# Reshaping a nanobody against tRNA-specific adenosine deaminase

Our target is tRNA-specific adenosine deaminase from Aquifex aeolicus.

Target sequence: MGKEYFLKVALREAKRAFEKGEVPVGAIIVKEGEIISKAHNSVEELKDPTAHAEMLAIKEACRRLNTKYLEGCELYVTLEPCIMCSYALVLSRIEKVIFSALDKKHGGVVSVFNILDEPTLNHRVKWEYYPLEEASELLSEFFKKLRNNII

Starting nanobody, numbered sequentially along the chain: QVQLVESGGGLVQAGGSLRLSCAASGFTFDDYWMAWFRRAPGKEREFVAAIRWSNGRAFYTDSVKGRFTISRDHAKNTVSLQMNSLRPEDTAVYYCAADNSEYEDDFDWYYWGQGTRVTVSA

A model of the two together, with the target as the first chain:
Amino acid sequence: MGKEYFLKVALREAKRAFEKGEVPVGAIIVKEGEIISKAHNSVEELKDPTAHAEMLAIKEACRRLNTKYLEGCELYVTLEPCIMCSYALVLSRIEKVIFSALDKKHGGVVSVFNILDEPTLNHRVKWEYYPLEEASELLSEFFKKLRNNII
Amino acid sequence: QVQLVESGGGLVQAGGSLRLSCAASGFTFDDYWMAWFRRAPGKEREFVAAIRWSNGRAFYTDSVKGRFTISRDHAKNTVSLQMNSLRPEDTAVYYCAADNSEYEDDFDWYYWGQGTRVTVSA
């Protein structure tokens, strides 16, 4: 199973968020080619400003593996992690994050900040930008509808 | 209006080098990301490299790291892609792209050149 396959699974979660009126971000955590957890943005549903797809996916993976560290795990997410989620990846000791759209306003990996590349951190999370046009289009569609008060 | 014109494509032997250039005009706004994408026959367009115009911060797809270098030249208003150790699988039409933060809800690359063909022969 390749990067694109896992990103499309995350995109399915993003579409579920879209249908619920959430910012359409989906995330999955994979260990040794197996999906450990799936989540999507749930800020409105949970009334929790930190309930990002990445945070929920990390929490569920830790629960399922009965561990606080996700060593050997990769995170696939449809949008570049923000500063909060980028540091959560460091805390969780995830090996790599792959994301399908740049967050030019809030991106913590490359667009606004470079949290994962900070040399003083005690864990190095690898990262890769793997664009999927559908992920970018879903996000753009959501915010166009939000701006026009459709959702 | 942003206009992007690529040049430097051609035929090259495997193991060789090629330098692509993208002449940019019309970007008088705050800041841009500039990128190279490529499309091989029968495949979808894939990301190669990007650079932030203001500070030169750059990143690459895994398959080209260590072989390709993206750079910018403020004096010439150009972005370049130095491609070393070329392989037949690098054969593609290479596109220059640009994106800015003009729209808060945009997550796509909106400005594209017409492309320049690179052929890497065995």

Nothing here is measured in a lab: every structure and every outcome is a computed prediction.

## CDR1 and CDR3

Predicted affinity after D31N/D105Y stands above that of the starting nanobody. Binder position 31, in CDR1, has no stable contact either way. In CDR3, Y105 still rests against target F143, but gives up the aspartate's salt bridge to target R147 and backbone hydrogen bond to S140. Aromatic packing may repay those losses, although we cannot separate the mutations. We carry both forward.

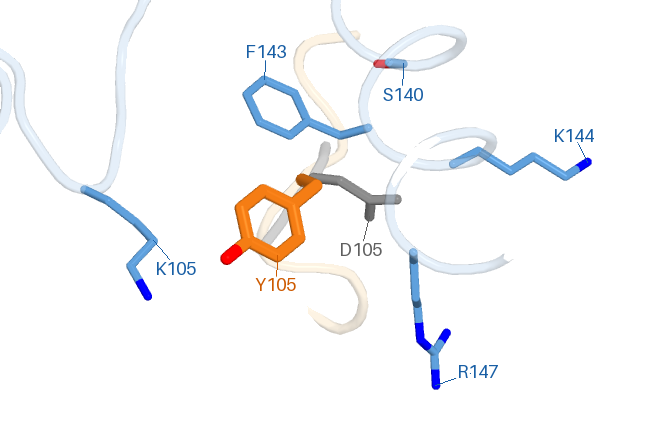
D105Y is shown near target S140, F143 and R147, with the old side chain gray, the new one orange and target residues blue. Only one of the repeated predictions is pictured each time, with dashes for its possible hydrogen bonds; the text counts only contacts that most of the models share.

The W33Y/D99R/Y105D variant is predicted to lose affinity against the best design so far. In CDR1, the tyrosine keeps the tryptophan's contact with target L102, but trades packing against V110 and S111 for a hydrogen bond to the V110 backbone. Binder D105 regains target R147, while D99R removes a salt bridge to target K104. Putting a positive charge near that lysine may be costly.

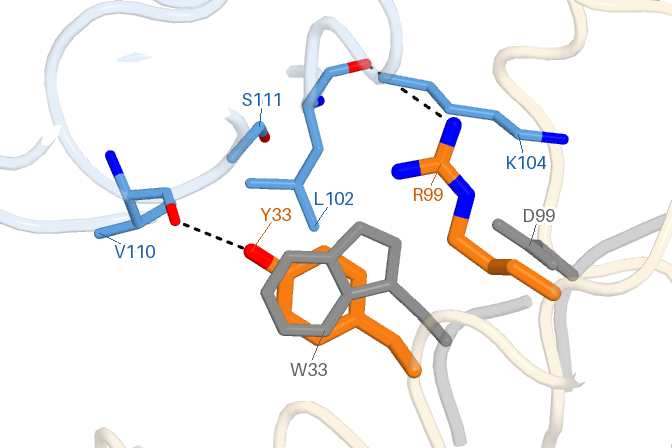
W33Y/D99R is shown with target L102, K104, V110 and S111.

Put simply, W33Y/E104Y is expected to make the binder stick less tightly. Binder Y33 makes the same trade as before, and E104Y replaces a salt bridge to target K105 with a hydrogen bond. New salt bridges elsewhere apparently do not compensate.

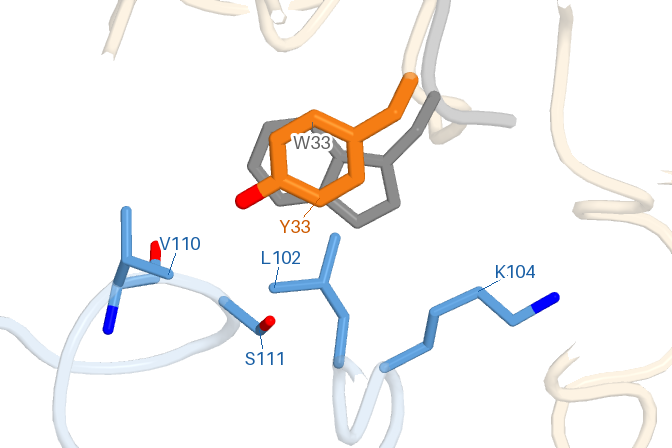
W33Y appears beside target L102, K104, V110 and S111.

With W33Y/D99L, modelled engagement likely remains steady. Binder Y33 now lies against target L102 and K104, which the new leucine only grazes. So neither the tryptophan nor the salt bridge from binder D99 looks indispensable, though new contacts with target E133 and R147 may mask a cost. The best design so far is unchanged.

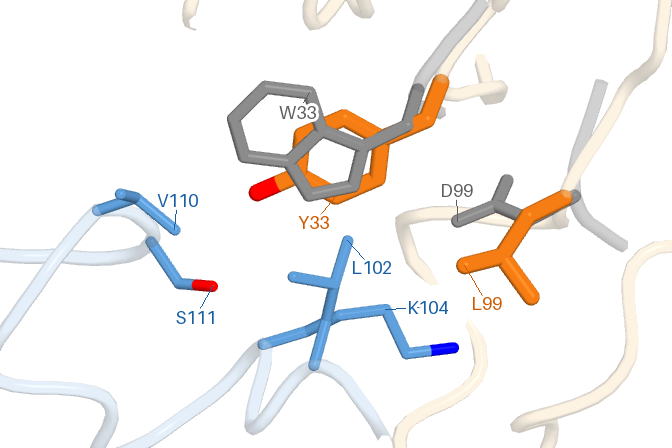
W33Y/D99L is drawn among target L102, K104, V110 and S111.

## CDR2 and the aromatic residues of CDR3

Computed affinity after R52L/R57M/W109L falls far below that of the best design so far. The two CDR2 arginines donate hydrogen bonds to the target backbone at S111 and V110, whereas their replacements offer only packing. In CDR3, W109 lies against target L102 and hydrogen-bonds to Y129; leucine merely brushes the surface. Any of these losses could contribute.

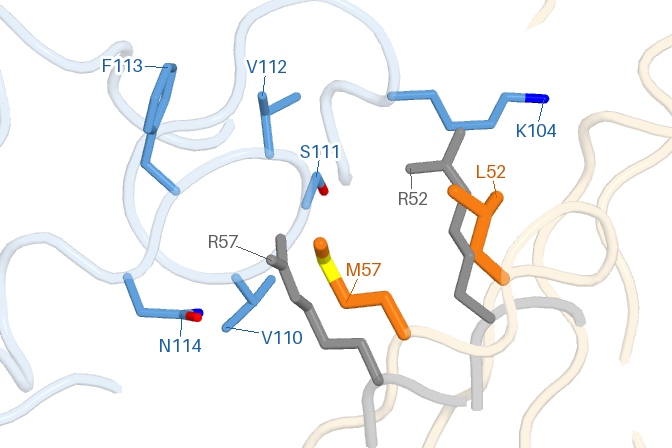
R52L/R57M is shown with target K104, V110, S111 and V112.

The R52K/Y105D/D108L variant roughly keeps its predicted affinity. Binder K52 preserves the bond to the target S111 backbone, D105 shifts from target F143 to S140, and L108 lies along target S136, E137 and S140. The mutations may be individually mild or may cancel out, and we carry none forward.

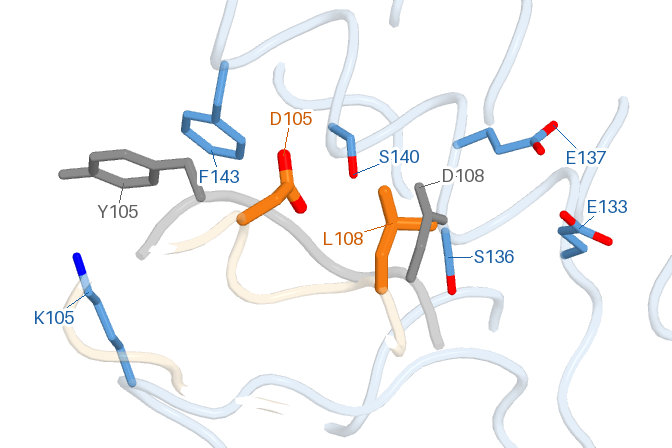
Y105D/D108L appears with target S136, E137, S140 and F143.

N100P/W109F, the prediction says, makes the binder stick far less tightly. Binder N100 only skims target K104, and proline makes no lasting contact. Binder F109 packs against target L102 and Y129, but lacks the ring NH that bonds to that tyrosine. The missing bond may matter, or proline may distort CDR3 by constraining its backbone.

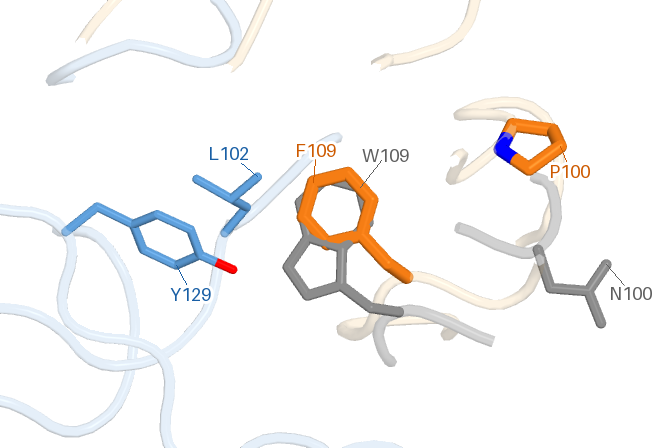
N100P/W109F is drawn with target L102 and Y129.

With R52Y/Y103N/F107L, modelled engagement likely fades sharply. Binder F107 nestles among target L79, S136, L139 and F143, while its backbone bonds to S136 and S140. Leucine settles instead against target A101, L102 and K104. Binder N103 gains hydrogen bonds, but Y52 loses touch with the target. Vacating the phenylalanine's largely hydrophobic site is a plausible part of the cost.

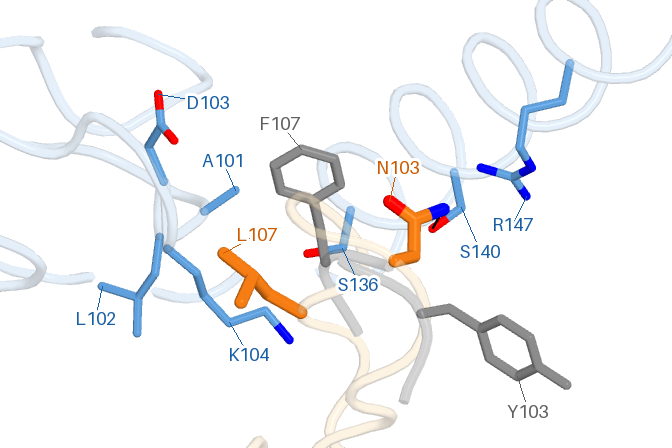
Y103N/F107L is shown near target A101, L102, K104 and S140.

## The target helix around S136 and the loop around S111

Predicted affinity after W53R/D108L stands slightly above that of the best design so far. Binder position 53, in CDR2, has no persistent contact before or after. L108 keeps the aspartate's packing against target S136 and E137 but loses a hydrogen bond. Removing a negative charge beside that glutamate may help, though the contacts alone do not explain the gain. We keep both mutations.

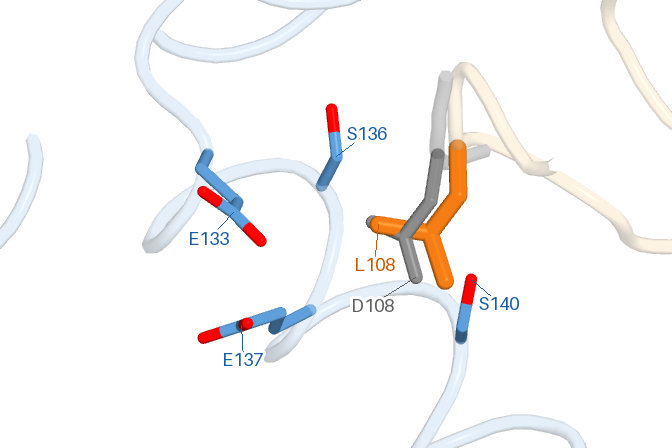
D108L appears beside target E133, S136, E137 and S140.

On this new background, the W33Y/Y105D variant loses predicted affinity. Binder D105 recovers the salt bridge to target R147 and still touches F143. Y33 bonds to the target V110 backbone but lacks the tryptophan's packing against V110 and S111, suggesting that the broader ring suits this loop better.

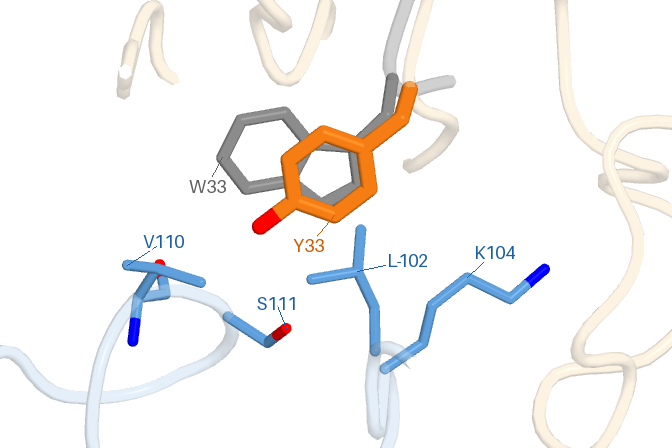
W33Y is drawn against target L102, K104, V110 and S111.

In short, R52N/F107Q is expected to loosen the binder's hold. Binder N52 bonds to the target backbone at both V110 and S111. Polar Q107, however, abandons the hydrophobic site for target A101 and L102, much as leucine does. That site seems to prefer an aromatic ring.

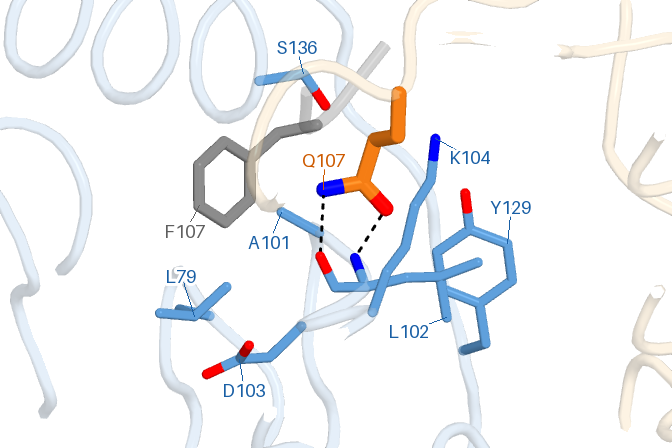
F107Q is shown with target L79, A101, L102 and S136.

## CDR2 and the charges around CDR3

With R57D/E104D/D106Q, computed engagement likely weakens. R57D removes a hydrogen bond to target N114. Binder D104 forms salt bridges with both target K105 and R147, but neutral Q106 gives up one with target K104, while adding a hydrogen bond to D103. The losses apparently outweigh the gains.

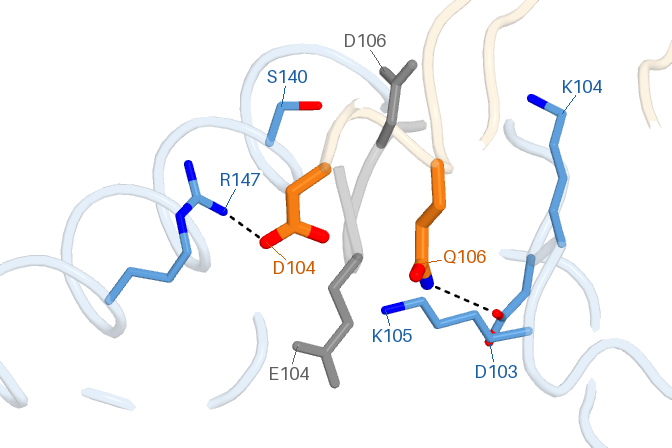
E104D/D106Q appears with target D103, K104, K105 and R147.

Predicted affinity after R52K/L108D sits below that of the best design so far. This time binder K52 hardly reaches target S111. Binder D108 hydrogen-bonds to target S136, but returns a negative charge to an acidic stretch of helix. Either mutation could be responsible.

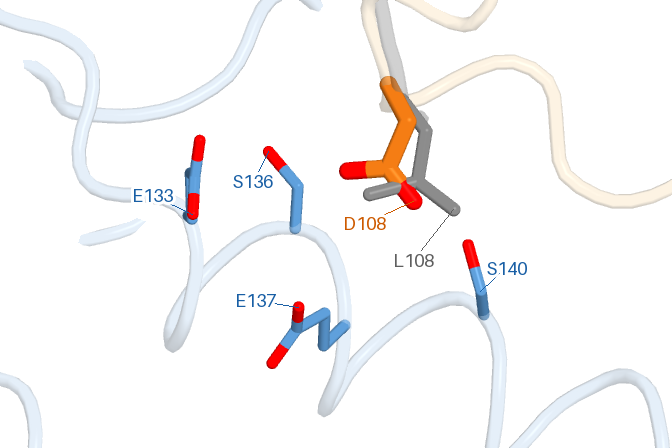
L108D is drawn beside target E133, S136, E137 and S140.

The R52L/S101T/Y105D variant is predicted to gain affinity. Binder L52 exchanges the bond to target S111 for nonpolar contact with V110, and T101 just grazes target K104. Binder D105 stays against target F143 and now pairs with both K105 and R147, which may help, though no design isolates it. We keep all three mutations.

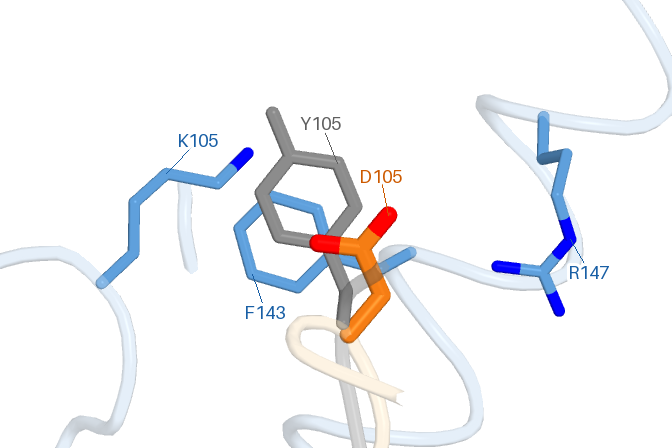
Y105D is shown with target K105, F143 and R147.

## The whole interface

That design is the best overall, with predicted binding far better than at the start. It carries D31N/R52L/W53R/S101T/D108L, with binder position 105 back at its original aspartate.

Final sequence: QVQLVESGGGLVQAGGSLRLSCAASGFTFDNYWMAWFRRAPGKEREFVAAILRSNGRAFYTDSVKGRFTISRDHAKNTVSLQMNSLRPEDTAVYYCAADNTEYEDDFLWYYWGQGTRVTVSA

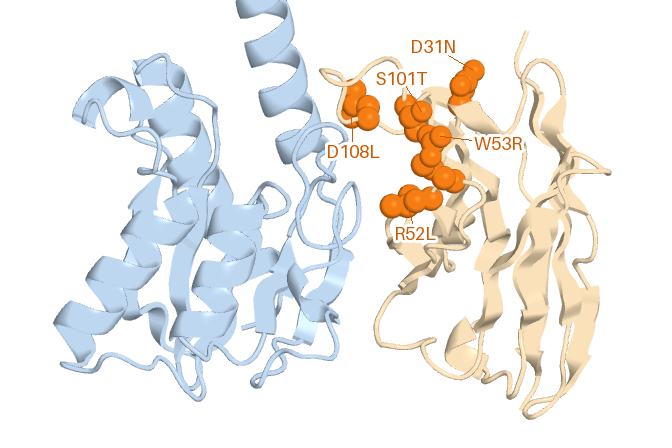
The final complex shows the target pale blue, the binder pale orange and side chains that differ from the start as orange spheres.

So what does this target want? Mutations always come in groups here, so our answer is an inference. The predictions favor binder F107 in the site lined by target L79, L139 and F143, and binder W109 hydrogen-bonded to target Y129. They also favor binder R57 and, less firmly, W33 against the target loop around S111. Framework residues F47, F59 and D62 add packing and salt bridges, but are never varied.

For charge, the predictions lean toward acidic CDR3 residues facing target K104, K105 and R147, although tyrosine can also serve at binder position 105. Beside target E137, they prefer leucine to aspartate at binder position 108. Position 52 of the binder can do without its hydrogen bond, since leucine appears there in the best design as well as in a much poorer one.

What they discourage is replacing binder F107, W109 or R57, as every design that does so fares worse, and, more tentatively, putting arginine at binder position 99 or proline at 100.